The target was a LytTR family transcriptional regulator from Enterococcus, possibly a single domain of it: MLRYIKFHNSLISNISKEDTIILKIGNQIERIPISKILFFESSHKSHRVEVHLKNRQFEIYGKLSDVVKMHPTFITSHKSFVVNIKNVRSVNTKERIVTFVNGETCYIYHRFQKNLLSQLDSHH

The starting binder was a nanobody, numbered here sequentially along its chain: QVQLQESGGGLVQAGGSLRLSCAASGRTDGLKTMGWFRQAPGKEREFVTAIHRRLGIANYADSVKGRFTISRDNAKNTAYLQMNSLKPEDTAVYYCAGSDRVRFTSASQIDYWGQGTQVTVSS

Folding the sequences together gives this model.
């Protein structure tokens, strides 16, 4: 299936048979496998999102509301976080923590727990 | 690139209180999380507490929950640790810690360390 590659300030998506997205990182355009992405975090800077990989993190232009639409495994956990459910190892509902496959953690608000847990069953 | 300067340690009787401060300077715009570890003689450095600088969300080791409170003042790039109901077991060198991670609980997750301040709790 051929897809258009769209360029805009910092957020570019391309769906391929290898399950990748295209991101503008500074002056570089990179194809990032979905499997490497742990989560996205809102920045204190307007219209900036931090992308967390297993051993890198970097900033892109965009908002979490656009990022969550880029792949079906991207699930909102918090107003400040969007997680990739394929890299979630566990959710502690009492402490409100999401733990990723590499041991990193982020937060989940109560109102997002039901949806995230149902998606965890479907995609694991 | 980030320097952490601690203050506020000292000697106190059991049941007493102390407040530690840690001021961050340098290139702090990537510094997400600040907190403390402590190391007693003959023991490994252990996690005490951390706070996310932007979100204000904190986590605590079980041994200090209810007695210690972390806070921050972002205008001063400073974190504070209020230590109440101190016990002799709290005696240690307290190290300020900083990280670019959203949350930390282990020393391997720390990018920046302070030089440490001694806290001694006598019986």

The site lay mostly on the target's strands, with acidic E41 and E50, hydrophobic F39, F81, I97 and Y107, and polar H78 and T105. Neighbouring loops supplied S80, K94 and E95. The nanobody met this surface through all three CDRs. All structures and binding effects here were computed, not measured, and may be mistaken.

## Step 1: H52R

The edit H52R, in CDR2, was predicted to diminish binding sharply. The binder's H52 had hydrogen-bonded to target E41. Arginine might seem a natural partner for glutamate, but the variant had no reliable placement. Binder K32 and R54 already paired with E41, so another long cation may have crowded it.

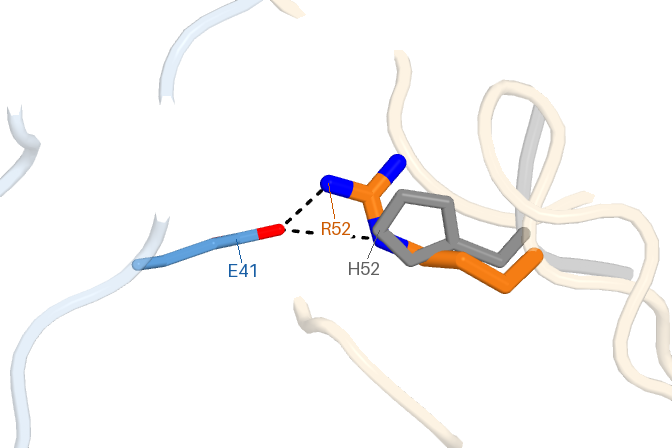
Binder edit H52R near target E41, with the old side chain in gray, the new one in orange and the target in blue. Dashes in these pictures mark polar contacts in a single prediction; a bond that most other predictions lack is treated as absent in the text.

## Step 2: I57L

With I57L, also in CDR2, the nanobody was expected to be a weaker binder. Isoleucine had rested against target Y107. Leucine differs only in its branching, which suggests that shape mattered, but its position was too uncertain to show how.

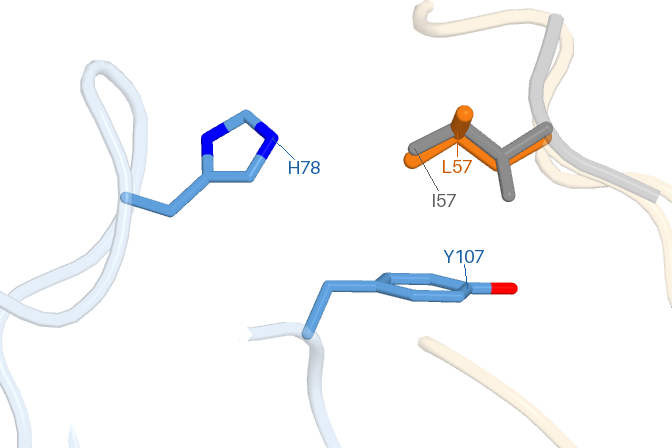
Binder edit I57L beside target H78 and Y107.

## Step 3: R103Y

R103Y, in CDR3, left predicted binding essentially unchanged. Tyrosine kept arginine's packing against target I97 and Y107 and added T105. Meanwhile, binder H52 traded its hydrogen bond to target E41 for contact with Y107. Gains and losses may have cancelled, and the edit was not kept.

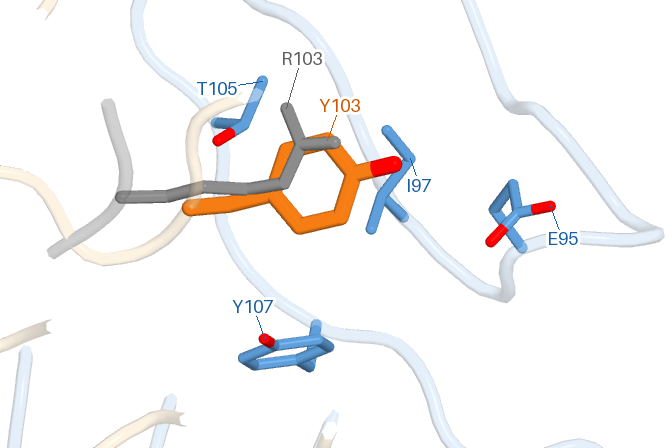
Binder edit R103Y with target E95, I97, T105 and Y107.

## Step 4: R101P

The modelled interface deteriorated badly with R101P, in CDR3. Arginine had only grazed target E104, yet the variant could not be placed confidently. Proline restricts the backbone and lacks an amide hydrogen, so it may have distorted the loop that presented binder V102 and R103.

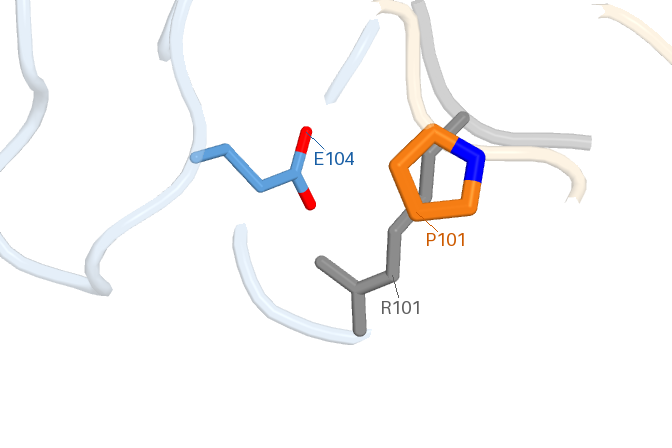
Binder edit R101P near target E104.

## Step 5: V102N

V102N, in CDR3, was predicted to boost binding. Valine had nestled against target F39, F81, C106 and Y107. Asparagine retained the F81 contact, hydrogen-bonded to the backbone of T105, and used its own backbone to bond with Y107. Satisfying polar groups along a strand probably outweighed the lost packing.

Elsewhere, binder R54 gained a hydrogen bond to target S80 but left H44, while binder H52 lost its bond to target E41 and K32 its packing there. This variant became the working design.

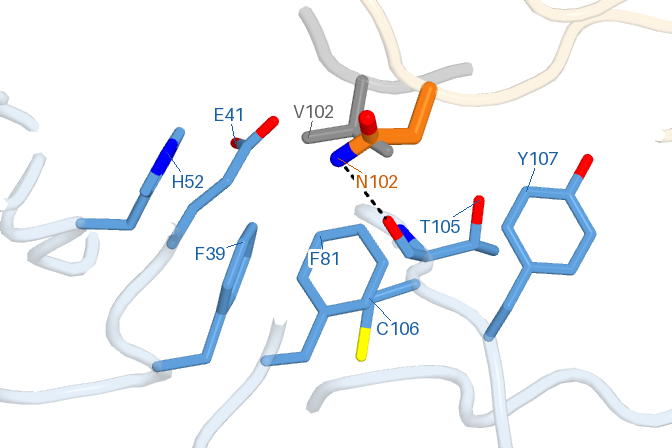
Binder edit V102N among target F39, F81, T105, C106 and Y107.

## Step 6: R54Y

The CDR2 edit R54Y was expected to reduce affinity greatly. Arginine had formed a salt bridge with target E41 and hydrogen bonds with S42 and S80. No dependable arrangement emerged for tyrosine, which presumably could replace neither the charge nor the spread of hydrogen-bond donors.

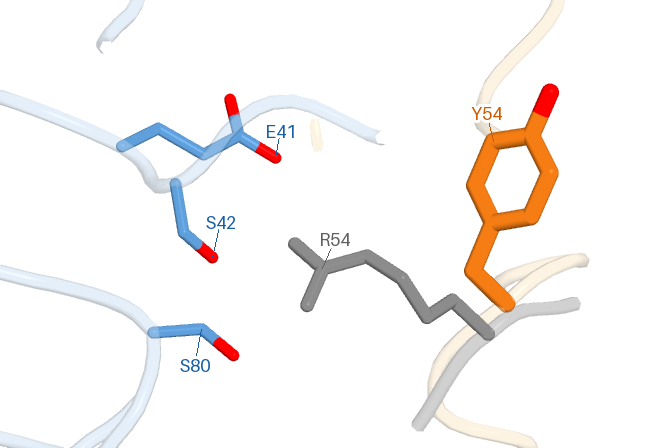
Binder edit R54Y with target E41, S42 and S80.

## Step 7: I57Y

With I57Y, the modelled interface improved. Isoleucine had reached only target Y107, whereas tyrosine also lay against H78 and hydrogen-bonded to it. A ring with a polar tip seemed well suited to this pair of aromatic residues. The edit joined V102N in the working design.

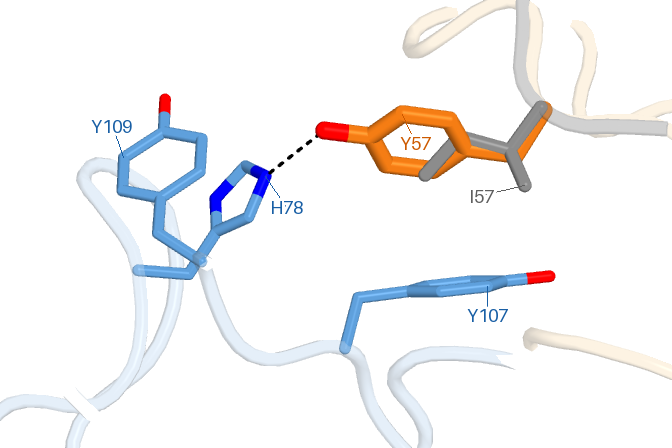
Binder edit I57Y beside target H78, Y107 and Y109.

## Step 8: R103Y

Tried on the updated working design, R103Y was expected to enhance affinity. Arginine now packed only against target I97, while tyrosine covered E95 as well. Binder H52 and L55 gained contact with target Y107, and binder R101 bonded to the backbone of target G103, although binder N102 lost a hydrogen bond to target E41.

The edit was carried forward. Its different result from step 3 suggests that V102N, I57Y or both had changed the setting for the ring.

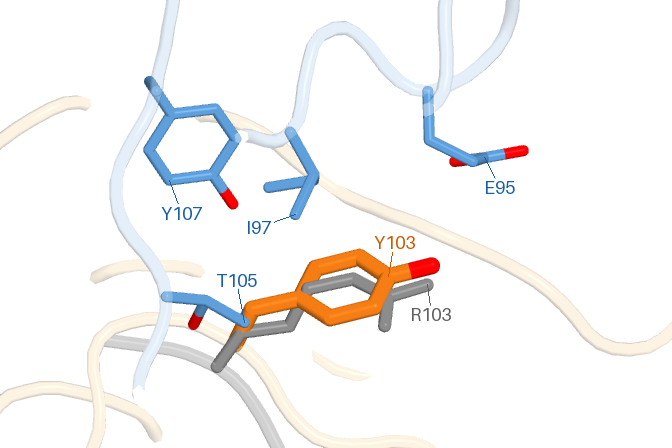
Binder edit R103Y in its new background, with target E95, I97, T105 and Y107.

## Step 9: Y103N

Y103N gave what was expected to be a much weaker binder. Tyrosine's packing against target E95 and I97 gave way to faint contact with I97, T105 and Y107, so asparagine was probably too small. Binder L55 also lost target Y107, and R101 its backbone bond. A salt bridge from framework K65 to target E95 and a restored bond from binder N102 to target E41 did not compensate.

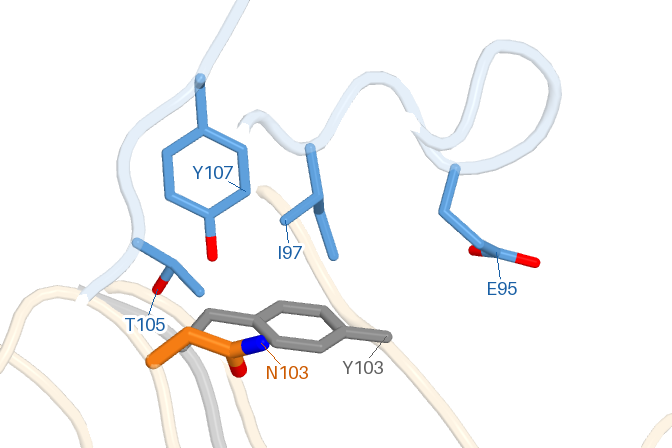
Binder edit Y103N with target E95, I97, T105 and Y107.

## Step 10: L55I

In CDR2, L55I was predicted to diminish binding. Leucine had fitted against target H78, F81 and Y107, and isoleucine lost Y107. Branching closer to the backbone may have suited this aromatic cluster less well.

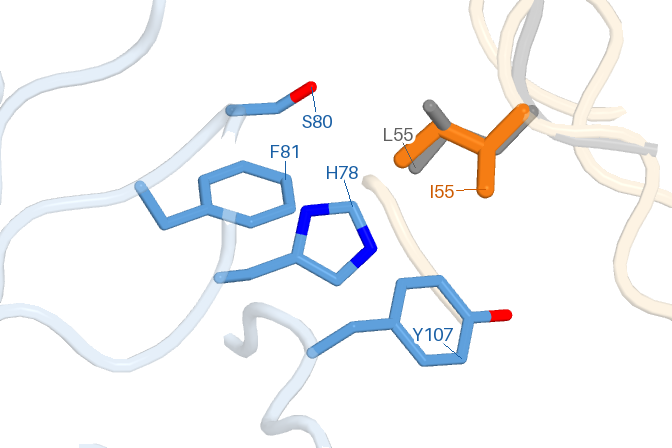
Binder edit L55I among target H78, S80, F81 and Y107.

## Step 11: Y57I

The reversion Y57I was expected to reduce affinity. Isoleucine still met target Y107 but gave up both the packing and the hydrogen bond at H78. Although binder R54 gained a bond to target S42, the result agreed with step 7 in pointing to the value of H78.

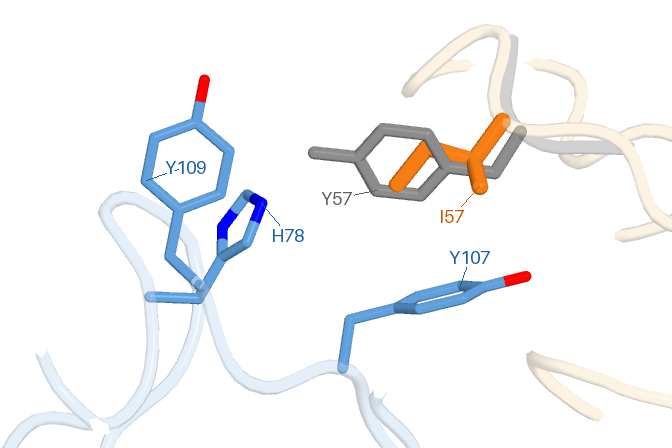
Binder edit Y57I beside target H78, Y107 and Y109.

## Step 12: Y57F

Under Y57F, the modelled interface deteriorated severely. Phenylalanine preserved the packing against target H78 and Y107 but could not hydrogen-bond to H78. Since only the hydroxyl was removed, that bond was probably central to tyrosine's advantage. The contacts did not explain why the drop exceeded isoleucine's.

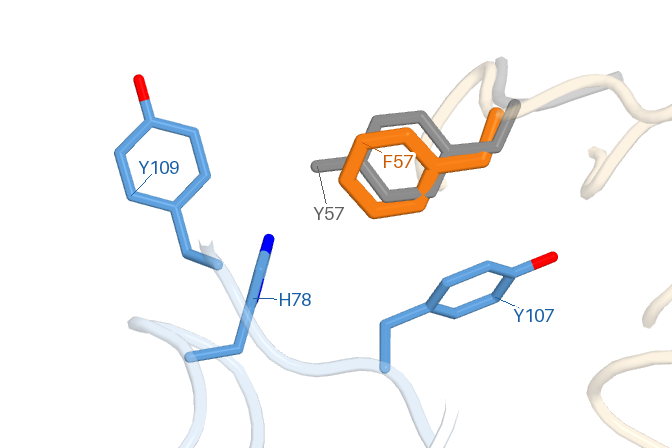
Binder edit Y57F beside target H78, Y107 and Y109.

## Step 13: L55V

L55V was predicted to diminish binding substantially. Valine still touched target H78, F81 and Y107. Binder R101 lost its bond to target G103, while binder R54 gained one to target S42 and binder Y57 met target R96. These shifts hardly explained so large a loss. Like isoleucine, valine branches near the backbone, and being smaller it may have filled the space more poorly still.

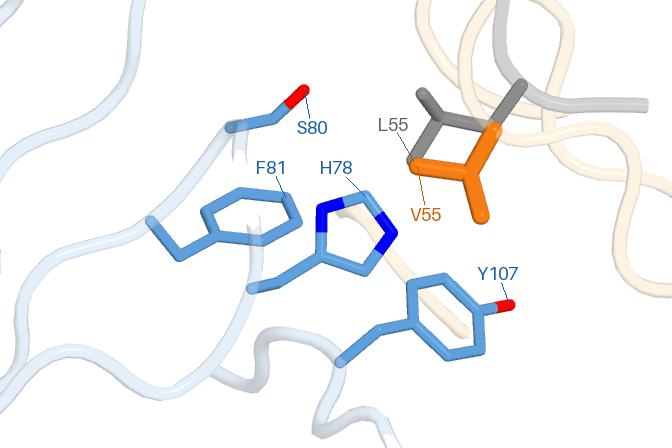
Binder edit L55V among target H78, S80, F81 and Y107.

## Step 14: N102L

The N102L variant was expected to be a far weaker binder. Asparagine had touched target F81 and hydrogen-bonded with T105 and Y107, whereas the leucine model was too uncertain to interpret. Leucine cannot make a side-chain hydrogen bond, and since the smaller valine had been accommodated, bulk may have hurt too.

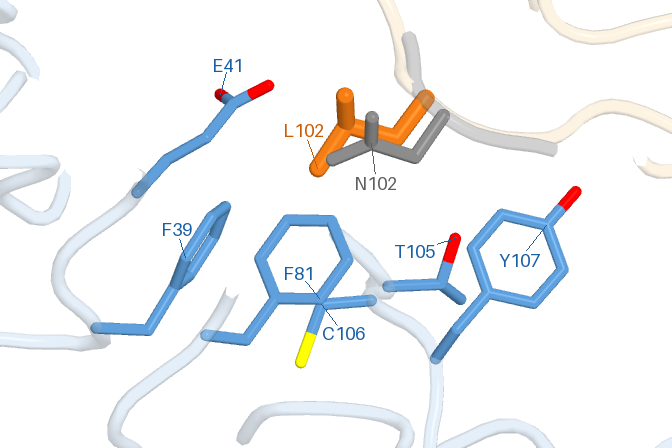
Binder edit N102L among target F39, F81, T105, C106 and Y107.

## Step 15: Y57R

Y57R was expected to reduce affinity steeply. Tyrosine had packed against target H78 and Y107 and bonded to H78, but arginine yielded no trustworthy complex. A flexible, charged chain was probably a poor substitute for a rigid ring holding a hydroxyl in place.

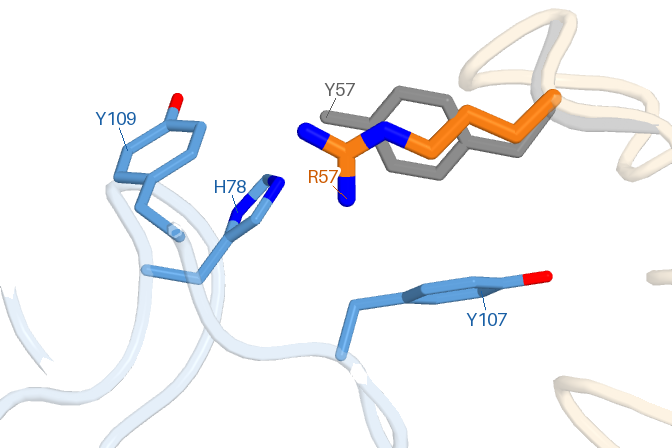
Binder edit Y57R laid onto the earlier design's pose, beside target H78, Y107 and Y109.

## What the predictions favored

The best design came from step 8 and carried I57Y, V102N and R103Y: QVQLQESGGGLVQAGGSLRLSCAASGRTDGLKTMGWFRQAPGKEREFVTAIHRRLGYANYADSVKGRFTISRDNAKNTAYLQMNSLKPEDTAVYYCAGSDRNYFTSASQIDYWGQGTQVTVSS

It was expected to be a much stronger binder than the starting nanobody, though confidence in its modelled interface was only moderate.

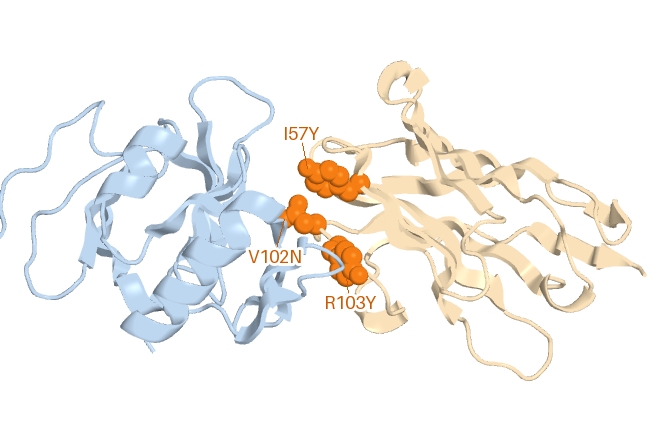
The final complex, with the target in pale blue, the binder in pale orange and the side chains changed from the start as orange spheres.

The predictions favored positive charge facing the target's acidic patch: binder R54 paired with E41, and K32, which was never varied, with E41 and E50. Against the target's aromatic cluster of H78, F81 and Y107, they favored leucine at binder position 55 and tyrosine at 57, with its hydroxyl available to H78. In CDR3, they favored a small polar asparagine at 102 to bond with the target's strand and, once N102 and Y57 were present, a broad tyrosine at 103 to cover target E95 and I97.

The choices to avoid, by the same predictions, were arginine at binder position 52, tyrosine at 54, early-branching side chains at 55, purely hydrophobic residues or arginine at 57, proline at 101, leucine at 102 and asparagine at 103. Overall, the models favored closely fitted packing combined with well-placed hydrogen bonds.